# Mutating an antibody Fv against a Cytophagales RNA-binding protein

The target is an RNA-binding protein from Cytophagales, possibly a single domain of it.

Target sequence: MLKSFNIEQKFNETNLINSWERVMGLAIAKRTTKIYIKDKKLYVHLSSAPLRHELNMSKNKILVLLAKEFGQPIVNEVILL

Starting Fv, numbered sequentially along each chain: VH: QVQLVQSGAEVKKPGASVKVSCKASGYLFSVSEVHWVRQAPGQRPEWMGWIDILYNETKYSQKFQDRVNLTRDTSASTVFMELINLRFEDTAIYYCIRDANGDPWGQGTLVTVSS VL: EIVLTQSPLSLPVTLGQPASISCRSSQDLLDSNGNTLFNWFQQRPGQSPRRLIYKASLRDSGVPDRFSGSGSGTDFTLRISRVEAEDIGVYYCMQYYDLPTTFGQGTRLEIK

Predicted complex (target, then binder):
């Protein structure tokens, strides 16, 4: 099967990274070192503590913006690391 | 949807200054960058500078650094570009842009410098 | 600063025919993460520029699939497989590898 678990997961992560940049902008994307979805939670690793602090105060807005980008809720929580 | 809405067209005399506003919506303005470019008639866009909203940090093109000032009002989701000591060659459409990669652009603000 | 050189500067085409626009950068635009920091923009008459292609080859949301970008390093190409009347305008390449960001001279696409 051409869409194995590993290929499908990698493809989804690529879409997620590009969507993250489009939704949040380049300033945040260039400070994002890792991003993935697990158990309907978005995990975002950031290289900037001030940015992480600011985004923690905006988690609900991030969820709304992501839902609009994908046309549906894809995660129910954002974990900033 | 991400949107940048700029203030209206301006007509100025040489030596005056202009202040163009750019109001953002549809994204997290407080942790973003805003870039400014201008496009003179028949010319390619020319970068003027940027402002990082979170840190209130600016960087200007060497050409404009003595005449341009970028400020922000985070609570109003608005950036301001002020250009002083206007010259005839400053006649152009001025654009604000989310981020360096250019998505989206504001609708543009025509600034005409004439005597 | 990085110089982008577009060719041709004027491109008259027949409706339904392909079109190709080239852009050459004075330096490599590939970053350490494997991303090429190069975009194509369309500026229709009286409008602000609209991003068509980002990272050299990725179509932006809502851009018709007749538009494609290719190339790497220093040489880039925008192709339109079948030109339509709505494609009239000026096309710019742009790099954001270094500040200041810079643009090509523009290519004016017209239907002949």
């Amino acid at each position: 099967m051409l869409k194995s678990f590993n290929i499908e997961q990698k493809f989804n992560e690529t879409n997620l990274i590009n969507s993250w940049e489009r939704v949040m902008g380049l300033a945040i994307a260039k400070r994002t070192t890792k991003i993935y979805i697990k158990d309907k939670k978005l995990y975002v690793h950031l290289s900037s503590a001030p940015l992480r602090h600011e985004l923690n105060m905006s988690k609900n807005k991030i969820l709304v913006l992501l839902a609009k980008e994908f046309g549906q809720p894809i995660v129910n929580e954002v974990i900033l690391l | 949807q991400v949107q940048l809405v700029q203030s209206g067209a301006e007509v100025k005399k040489p030596g005056a200054s202009v202040k163009v506003s750019c109001k953002a919506s549809g994204y997290l303005f407080s942790v973003s960058e805003v870039h400014w470019v201008r496009q003179a008639p028949g010319q390619r866009p020319e970068w003027m500078g940027w402002i990082d909203i979170l840190y209130n940090e600016t960087k200007y093109s060497q050409k404009f650094q003595d005449r341009v000032n970028l400020t922000r009002d985070t609570s109003a989701s608005t950036v301001f570009m002020e250009l002083i000591n206007l010259r005839f060659e400053d006649t152009a459409i001025y654009y604000c842009i989310r981020d360096a990669n250019g998505d989206p652009w504001g609708q543009g603000t025509l600034v005409t410098v004439s005597s | 600063e990085i110089v982008l050189t577009q060719s041709p500067l004027s491109l008259p085409v027949t409706l339904g025919q392909p079109a190709s626009i080239s852009c050459r950068s004075s330096q490599d635009l590939l970053d350490s993460n494997g991303n090429t920091l190069f975009n194509w923009f369309q500026q229709r008459p009286g409008q602000s520029p609209r991003r068509l292609i980002y990272k050299a080859s990725l179509r932006d949301s809502g851009v018709p699939d007749r538009f494609s970008g290719s190339g790497s390093g220093t040489d880039f190409t925008l192709r339109i497989s079948r030109v339509e009347a709505e494609d009239i305008g000026v096309y710019y390449c742009m790099q954001y590898y270094d500040l200041p960001t810079t643009f090509g001279q523009g290519t004016r696409l017209e239907i002949k």

However plausible they look, the structures and binding effects below are all computed, not measured.

## 1. Heavy-chain S30R

With S30R, predicted binding improves over the starting design. In CDR-H1, Ser30 hydrogen-bonds to Glu54 on a target helix, and arginine turns that into a salt bridge. Pairing opposite charges is a plausible source of the gain, though other contacts also move: light-chain Lys55 picks up target Asn18, while heavy-chain Arg98 lets go of the target's Arg22 backbone. This mutant becomes the current lead.

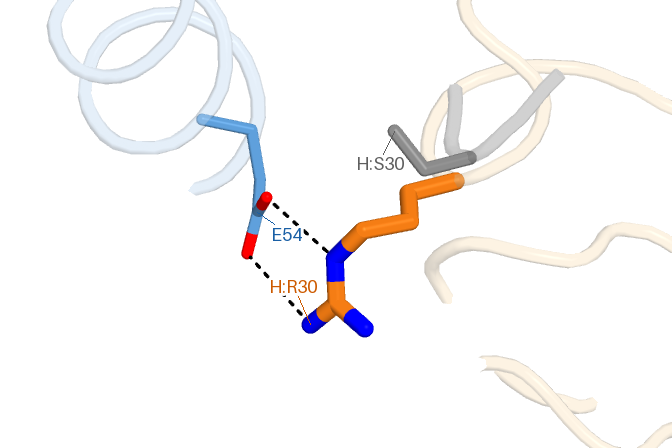
Heavy-chain S30R beside target Glu54, with the old side chain in gray, the new one in orange and the target's residues in blue. Here and below, any dashes link polar atoms that lie close in one sampled model; only those that persist from model to model count as bonds in the text.

## 2. Heavy-chain Y27G/V31T

The Y27G/V31T variant is predicted to bind worse than the current lead. Thr31 sits against target Ile28, Leu51 and Glu54 just as valine did, but brings a hydroxyl to a partly greasy patch. Gly27 loses the backbone hydrogen bond that Tyr27 made to target Lys61, perhaps because glycine loosens CDR-H1. Either mutation could be responsible, and neither is kept.

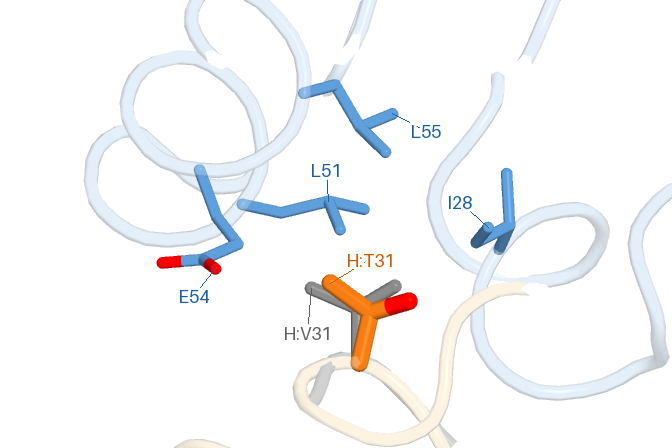
Heavy-chain V31T with target Ile28, Leu51, Glu54 and Leu55.

## 3. Heavy-chain L28I/V31A

With L28I/V31A, the Fv likely ranks above the current lead in predicted binding. Both CDR-H1 positions actually touch less. Leu28 lay against target Met24, Ser58 and Lys61, and isoleucine keeps only Lys61. Ala31 retains the target's Ile28 but gives up Leu51 and Glu54.

Meanwhile, heavy-chain Arg98 regains its bond to the target's Arg22 backbone. The loop may settle better with less bulk, but the credit can't be split between the mutations. Both go forward.

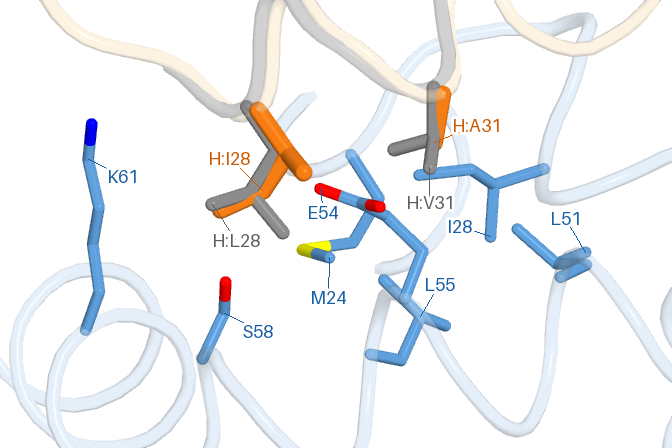
Heavy-chain L28I/V31A with target Met24, Ile28, Leu51, Glu54, Ser58 and Lys61.

## 4. Heavy-chain L54Q

Following L54Q, the Fv is predicted to bind much more weakly. Leu54 in CDR-H2 rests on target Pro50 and Leu51, whereas glutamine makes a hydrogen bond to the Pro50 backbone. Neighboring heavy-chain Tyr55 loses target Arg31 and Ser48, and light-chain Tyr54 loses target Arg22. One polar bond seems a poor trade for covering a hydrophobic patch, so leucine stays.

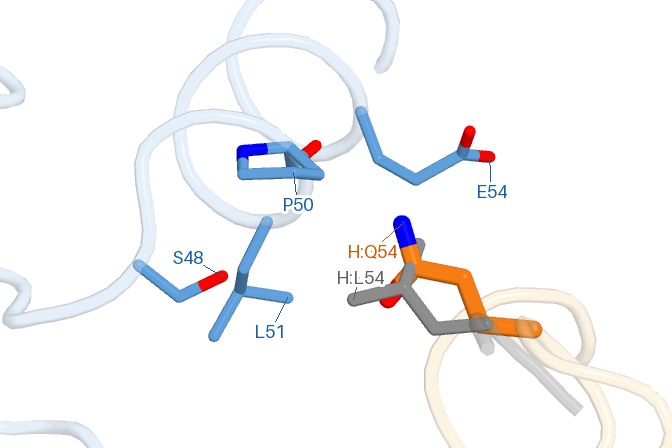
Heavy-chain L54Q with target Ser48, Pro50, Leu51 and Glu54.

## 5. Heavy-chain R98L

R98L makes modelled binding deteriorate sharply versus the current lead. Arg98 in CDR-H3 hydrogen-bonds to the backbone of target Arg22 and Val23. Arginine's long reach and several donors suit exposed carbonyls, while leucine's side chain has no donor and finds no stable contact. Heavy-chain Tyr55 and Asn101 also come off target Pro50 and Leu26, respectively, suggesting that Arg98 anchors the wider interface. The mutation is dropped.

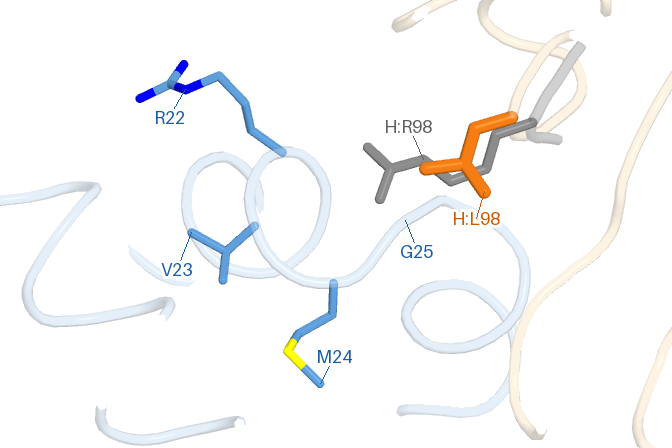
Heavy-chain R98L with target Arg22, Val23, Met24 and Gly25.

## 6. Heavy-chain A31Y

The A31Y variant is expected to bind far worse than the current lead. Alanine tucks against target Ile28, but the tyrosine ring lands on Pro50 and Leu51 instead. Heavy-chain Ile28 loses target Lys61, and heavy-chain Glu33 loses both its contact with Ala27 and its salt bridge to Lys30. The ring probably needs more room than this spot offers and pushes CDR-H1 out of place. Ala31 stays.

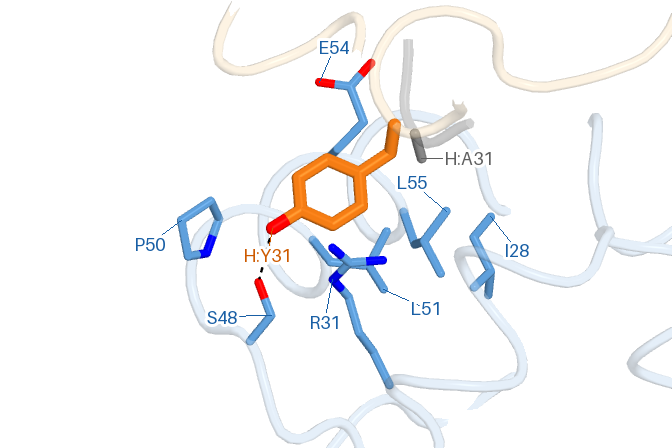
Heavy-chain A31Y with target Ile28, Pro50 and Leu51 among the nearby residues.

## 7. Light-chain S61Q

With S61Q, the Fv likely ranks alongside the current lead. Ser61 in CDR-L2 only grazes target Arg22, and the longer glutamine brushes Arg22 and Glu69 without engaging either. Heavy-chain Leu54 adds a contact with target Glu54, to no evident benefit. The lead is unchanged.

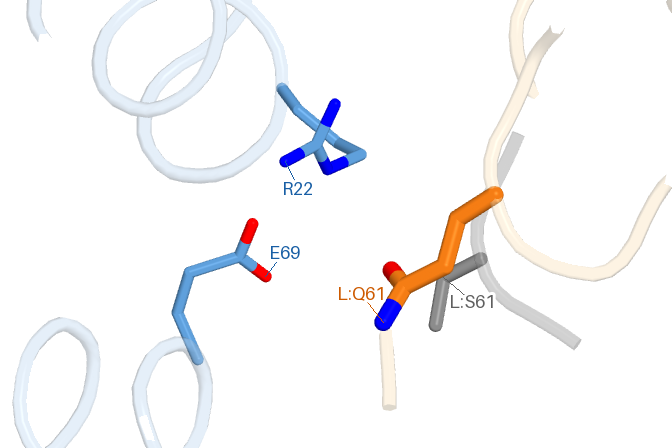
Light-chain S61Q with target Arg22 and Glu69.

## 8. Heavy-chain Y27R/light-chain Y54D

Following Y27R/Y54D, the Fv is expected to bind more weakly. Heavy-chain Arg27 keeps the backbone bond to target Lys61, lies against Met24 and Gly25, and bonds to the Arg22 backbone, which heavy-chain Arg98 now releases. In the light-chain framework, Tyr54's hydrogen bond to target Arg22 gives way to an aspartate close to target Glu21.

Repulsion between the acids and competition between the heavy-chain arginines are both reasonable suspects. The pair is discarded.

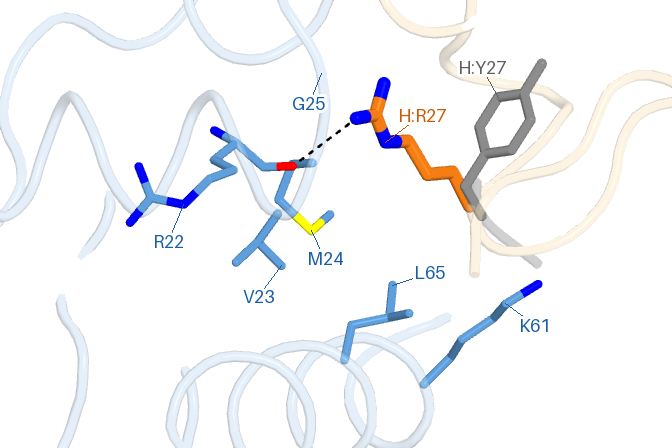
Heavy-chain Y27R with target Arg22, Met24, Gly25 and Lys61.

## 9. Light-chain S61A

With S61A, predicted binding holds steady versus the current lead. Alanine skims target Arg22 much as serine does. Since neither lengthening the side chain nor removing its hydroxyl matters much, this looks like a tolerant position on the rim. The lead keeps Ser61.

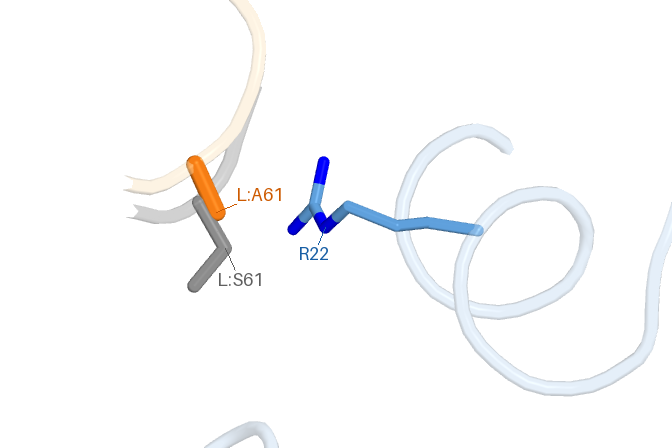
Light-chain S61A beside target Arg22.

## 10. Heavy-chain R30S/light-chain D60S

The R30S/D60S variant is predicted to bind about as well as the current lead. Heavy-chain Ser30 still touches target Glu54, with a hydrogen bond replacing the salt bridge. Light-chain Asp60 in CDR-L2 was only just in reach of target Arg22, and serine has no lasting contact. Light-chain Tyr54 also loses Arg22, while heavy-chain Ile28 and Leu54 gain contacts with the target's Ile28 and Glu54, respectively.

Arginine's earlier advantage may therefore depend on context, or the second mutation may offset its loss. Neither change is adopted.

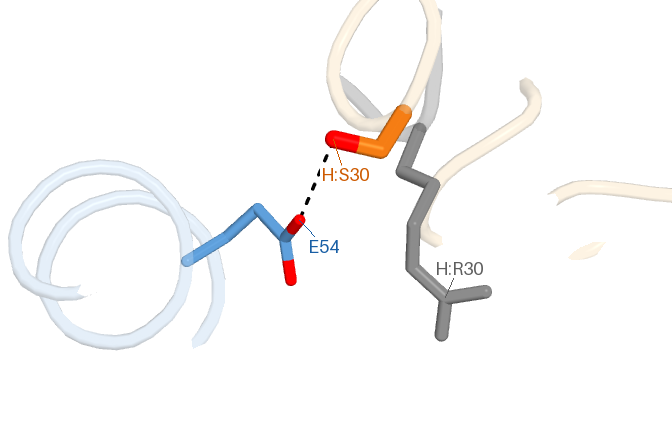
Heavy-chain R30S beside target Glu54.

## 11. Light-chain Y54G

With Y54G, the Fv likely ranks level with the current lead. Glycine removes the whole ring and its hydrogen bond to target Arg22, so that bond appears dispensable. This suggests that mutant 8 suffered from the added charge or from heavy-chain Arg27, more than from losing this tyrosine. Tyr54 remains in the lead.

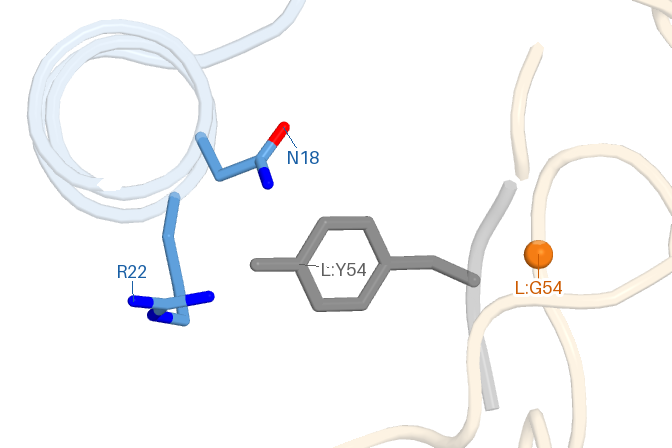
Light-chain Y54G with target Asn18 and Arg22.

## 12. Heavy-chain D99G

Following D99G, the Fv is predicted to bind more strongly. Asp99 in CDR-H3 sits against target Gly25 and Leu26 and hydrogen-bonds to the backbone of Leu26 and Ala27. Glycine keeps none of this. However, heavy-chain Arg98 now rests on target Gly25 and heavy-chain Leu54 touches target Glu54, while light-chain Tyr54 releases Arg22.

Possibly the aspartate's bonds didn't repay the cost of stripping water from its charge, or glycine lets Arg98 sit closer. D99G joins the lead.

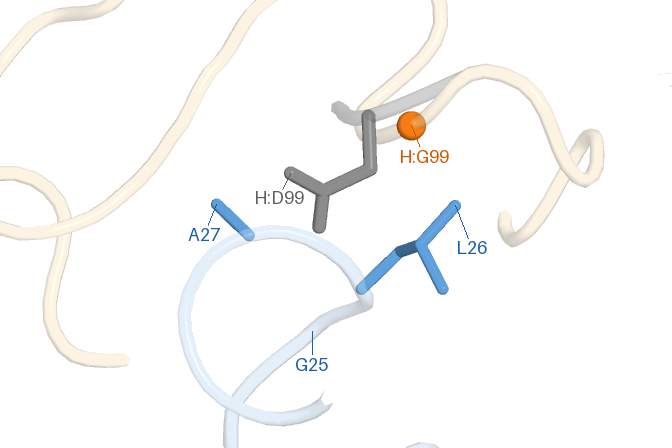
Heavy-chain D99G with target Gly25, Leu26 and Ala27.

## 13. Heavy-chain V34M/light-chain F38L

With V34M/F38L, computed binding improves over the current lead. Position 34 is in CDR-H1 and position 38 in CDR-L1, and neither holds a contact with the target before or after, so the contacts don't explain the gain. Repacking within the Fv is one possibility. Both mutations are carried forward, their separate effects unknown.

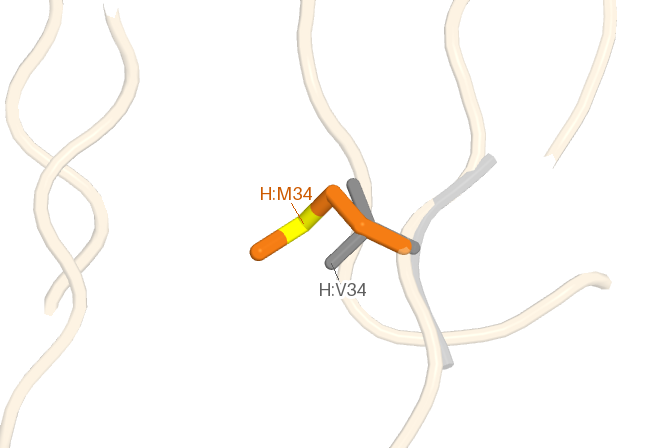
Heavy-chain V34M, with no target residue near enough to be drawn.

## 14. Heavy-chain R98Y/N101T

The R98Y/N101T variant is predicted to bind far worse than the current lead. Tyr98 lies against target Met24 and Gly25 and bonds to the Met24 backbone, abandoning arginine's bonds to Arg22 and Val23. Also in CDR-H3, Asn101 hydrogen-bonded to target Glu21 and touched Leu26, whereas threonine merely leans on Glu21.

The Fv shifts on the target, and heavy-chain Tyr27, Ile28 and Tyr55 lose target Lys61, Met24 and Pro50, respectively. Losing Arg98 could be enough, given mutant 5, but Thr101 may contribute. Neither is kept.

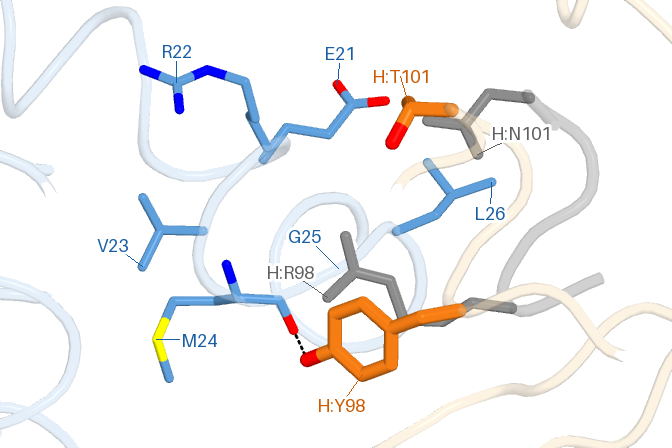
Heavy-chain R98Y/N101T with the target stretch from Glu21 to Leu26.

## 15. Heavy-chain R98L

With R98L, now in the Gly99 background, the Fv likely ranks far below the current lead. Leucine loses the backbone bonds to target Arg22 and Val23 along with the Gly25 contact. Heavy-chain Tyr27 and Asn101 release target Lys61 and Leu26, respectively, and a new contact between light-chain Leu58 and target Asn18 doesn't compensate. Arg98 appears just as necessary in the altered loop, and it stays.

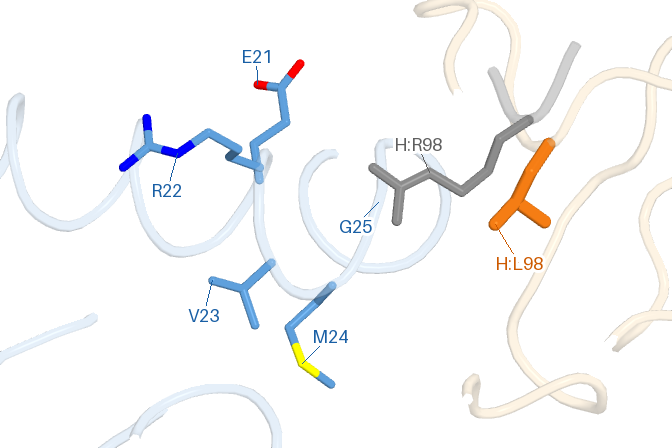
Heavy-chain R98L with the target stretch from Glu21 to Gly25.

## 16. Heavy-chain A100S

Following A100S, the Fv is expected to bind about as strongly as before. Alanine and serine at this CDR-H3 position both make only glancing contact with target Leu26, and the added hydroxyl finds no partner on the target. The lead keeps Ala100.

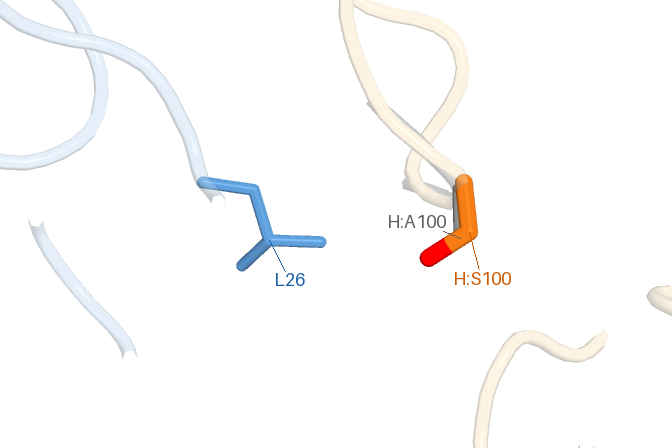
Heavy-chain A100S beside target Leu26.

## 17. Heavy-chain I28T/R98P

With I28T/R98P, predicted binding deteriorates steeply versus the current lead. In the lead, heavy-chain Ile28 nestles against target Met24, Lys61 and Leu65, while Arg98 holds Arg22, Val23 and Gly25. The mutant can't be placed reliably on the target, so its contacts are unknown. Threonine is less hydrophobic than isoleucine, and proline donates no hydrogen bonds and constrains the loop. Either could hurt, and both are dropped.

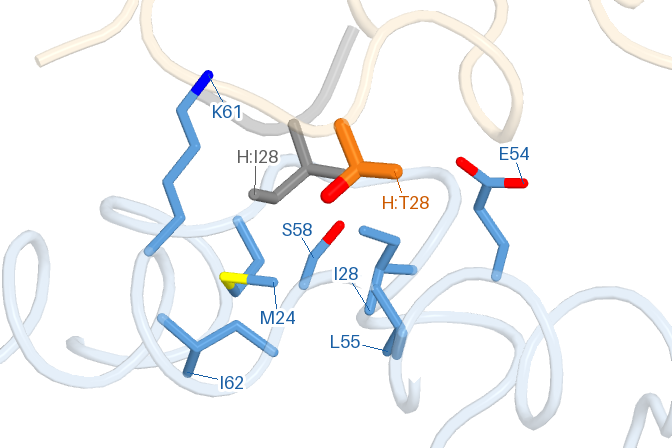
Heavy-chain I28T, laid onto the earlier design's pose, near target Met24, Ser58, Lys61 and Ile62.

## The overall best and what this target wants

The best design is mutant 13, carrying heavy-chain L28I/S30R/V31A/V34M/D99G and light-chain F38L. It is predicted to bind far better than the start, with a confidently modelled interface.

Final sequence: VH: QVQLVQSGAEVKKPGASVKVSCKASGYIFRASEMHWVRQAPGQRPEWMGWIDILYNETKYSQKFQDRVNLTRDTSASTVFMELINLRFEDTAIYYCIRGANGDPWGQGTLVTVSS VL: EIVLTQSPLSLPVTLGQPASISCRSSQDLLDSNGNTLLNWFQQRPGQSPRRLIYKASLRDSGVPDRFSGSGSGTDFTLRISRVEAEDIGVYYCMQYYDLPTTFGQGTRLEIK

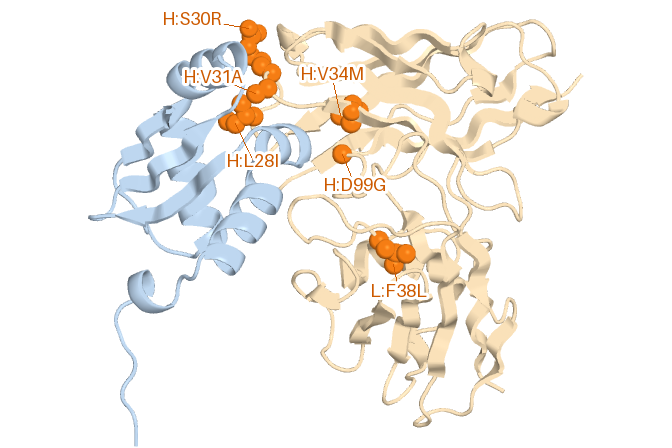
The whole final complex, with the target in pale blue, the Fv in pale orange and the side chains that differ from the start as orange spheres.

Above all, the predictions favor arginine at heavy-chain 98, bonding to the backbone of target Arg22 and Val23, with glycine beside it at 99. They also favor hydrophobic leucine at heavy-chain 54 over target Pro50 and Leu51. In CDR-H1, the preferred combination is isoleucine at 28, against target Met24, Lys61 and Leu65, and a small alanine at 31, against target Ile28. Position 30 suits a hydrogen-bond donor for target Glu54, with arginine's edge over serine less certain.

Complementary charges surround these contacts: heavy-chain Glu33 and Asp52 pair with target Lys30 and Arg31, and light-chain Lys55 with target Glu21. Heavy-chain Tyr55 bonds to target Ser48, and light-chain Tyr96 covers target Leu26. None of these binder residues was mutated, so their importance is inferred from structure alone.

The predictions argue against replacing heavy-chain Arg98, putting a bulky ring at heavy-chain 31 or making heavy-chain 54 polar. More tentatively, they disfavor an acid near target Glu21. Light-chain 61 and heavy-chain 100 tolerate the swaps tried. Extra contacts are not a goal in themselves, since L28I/V31A and D99G both improve predicted binding while the mutated residues touch the target less.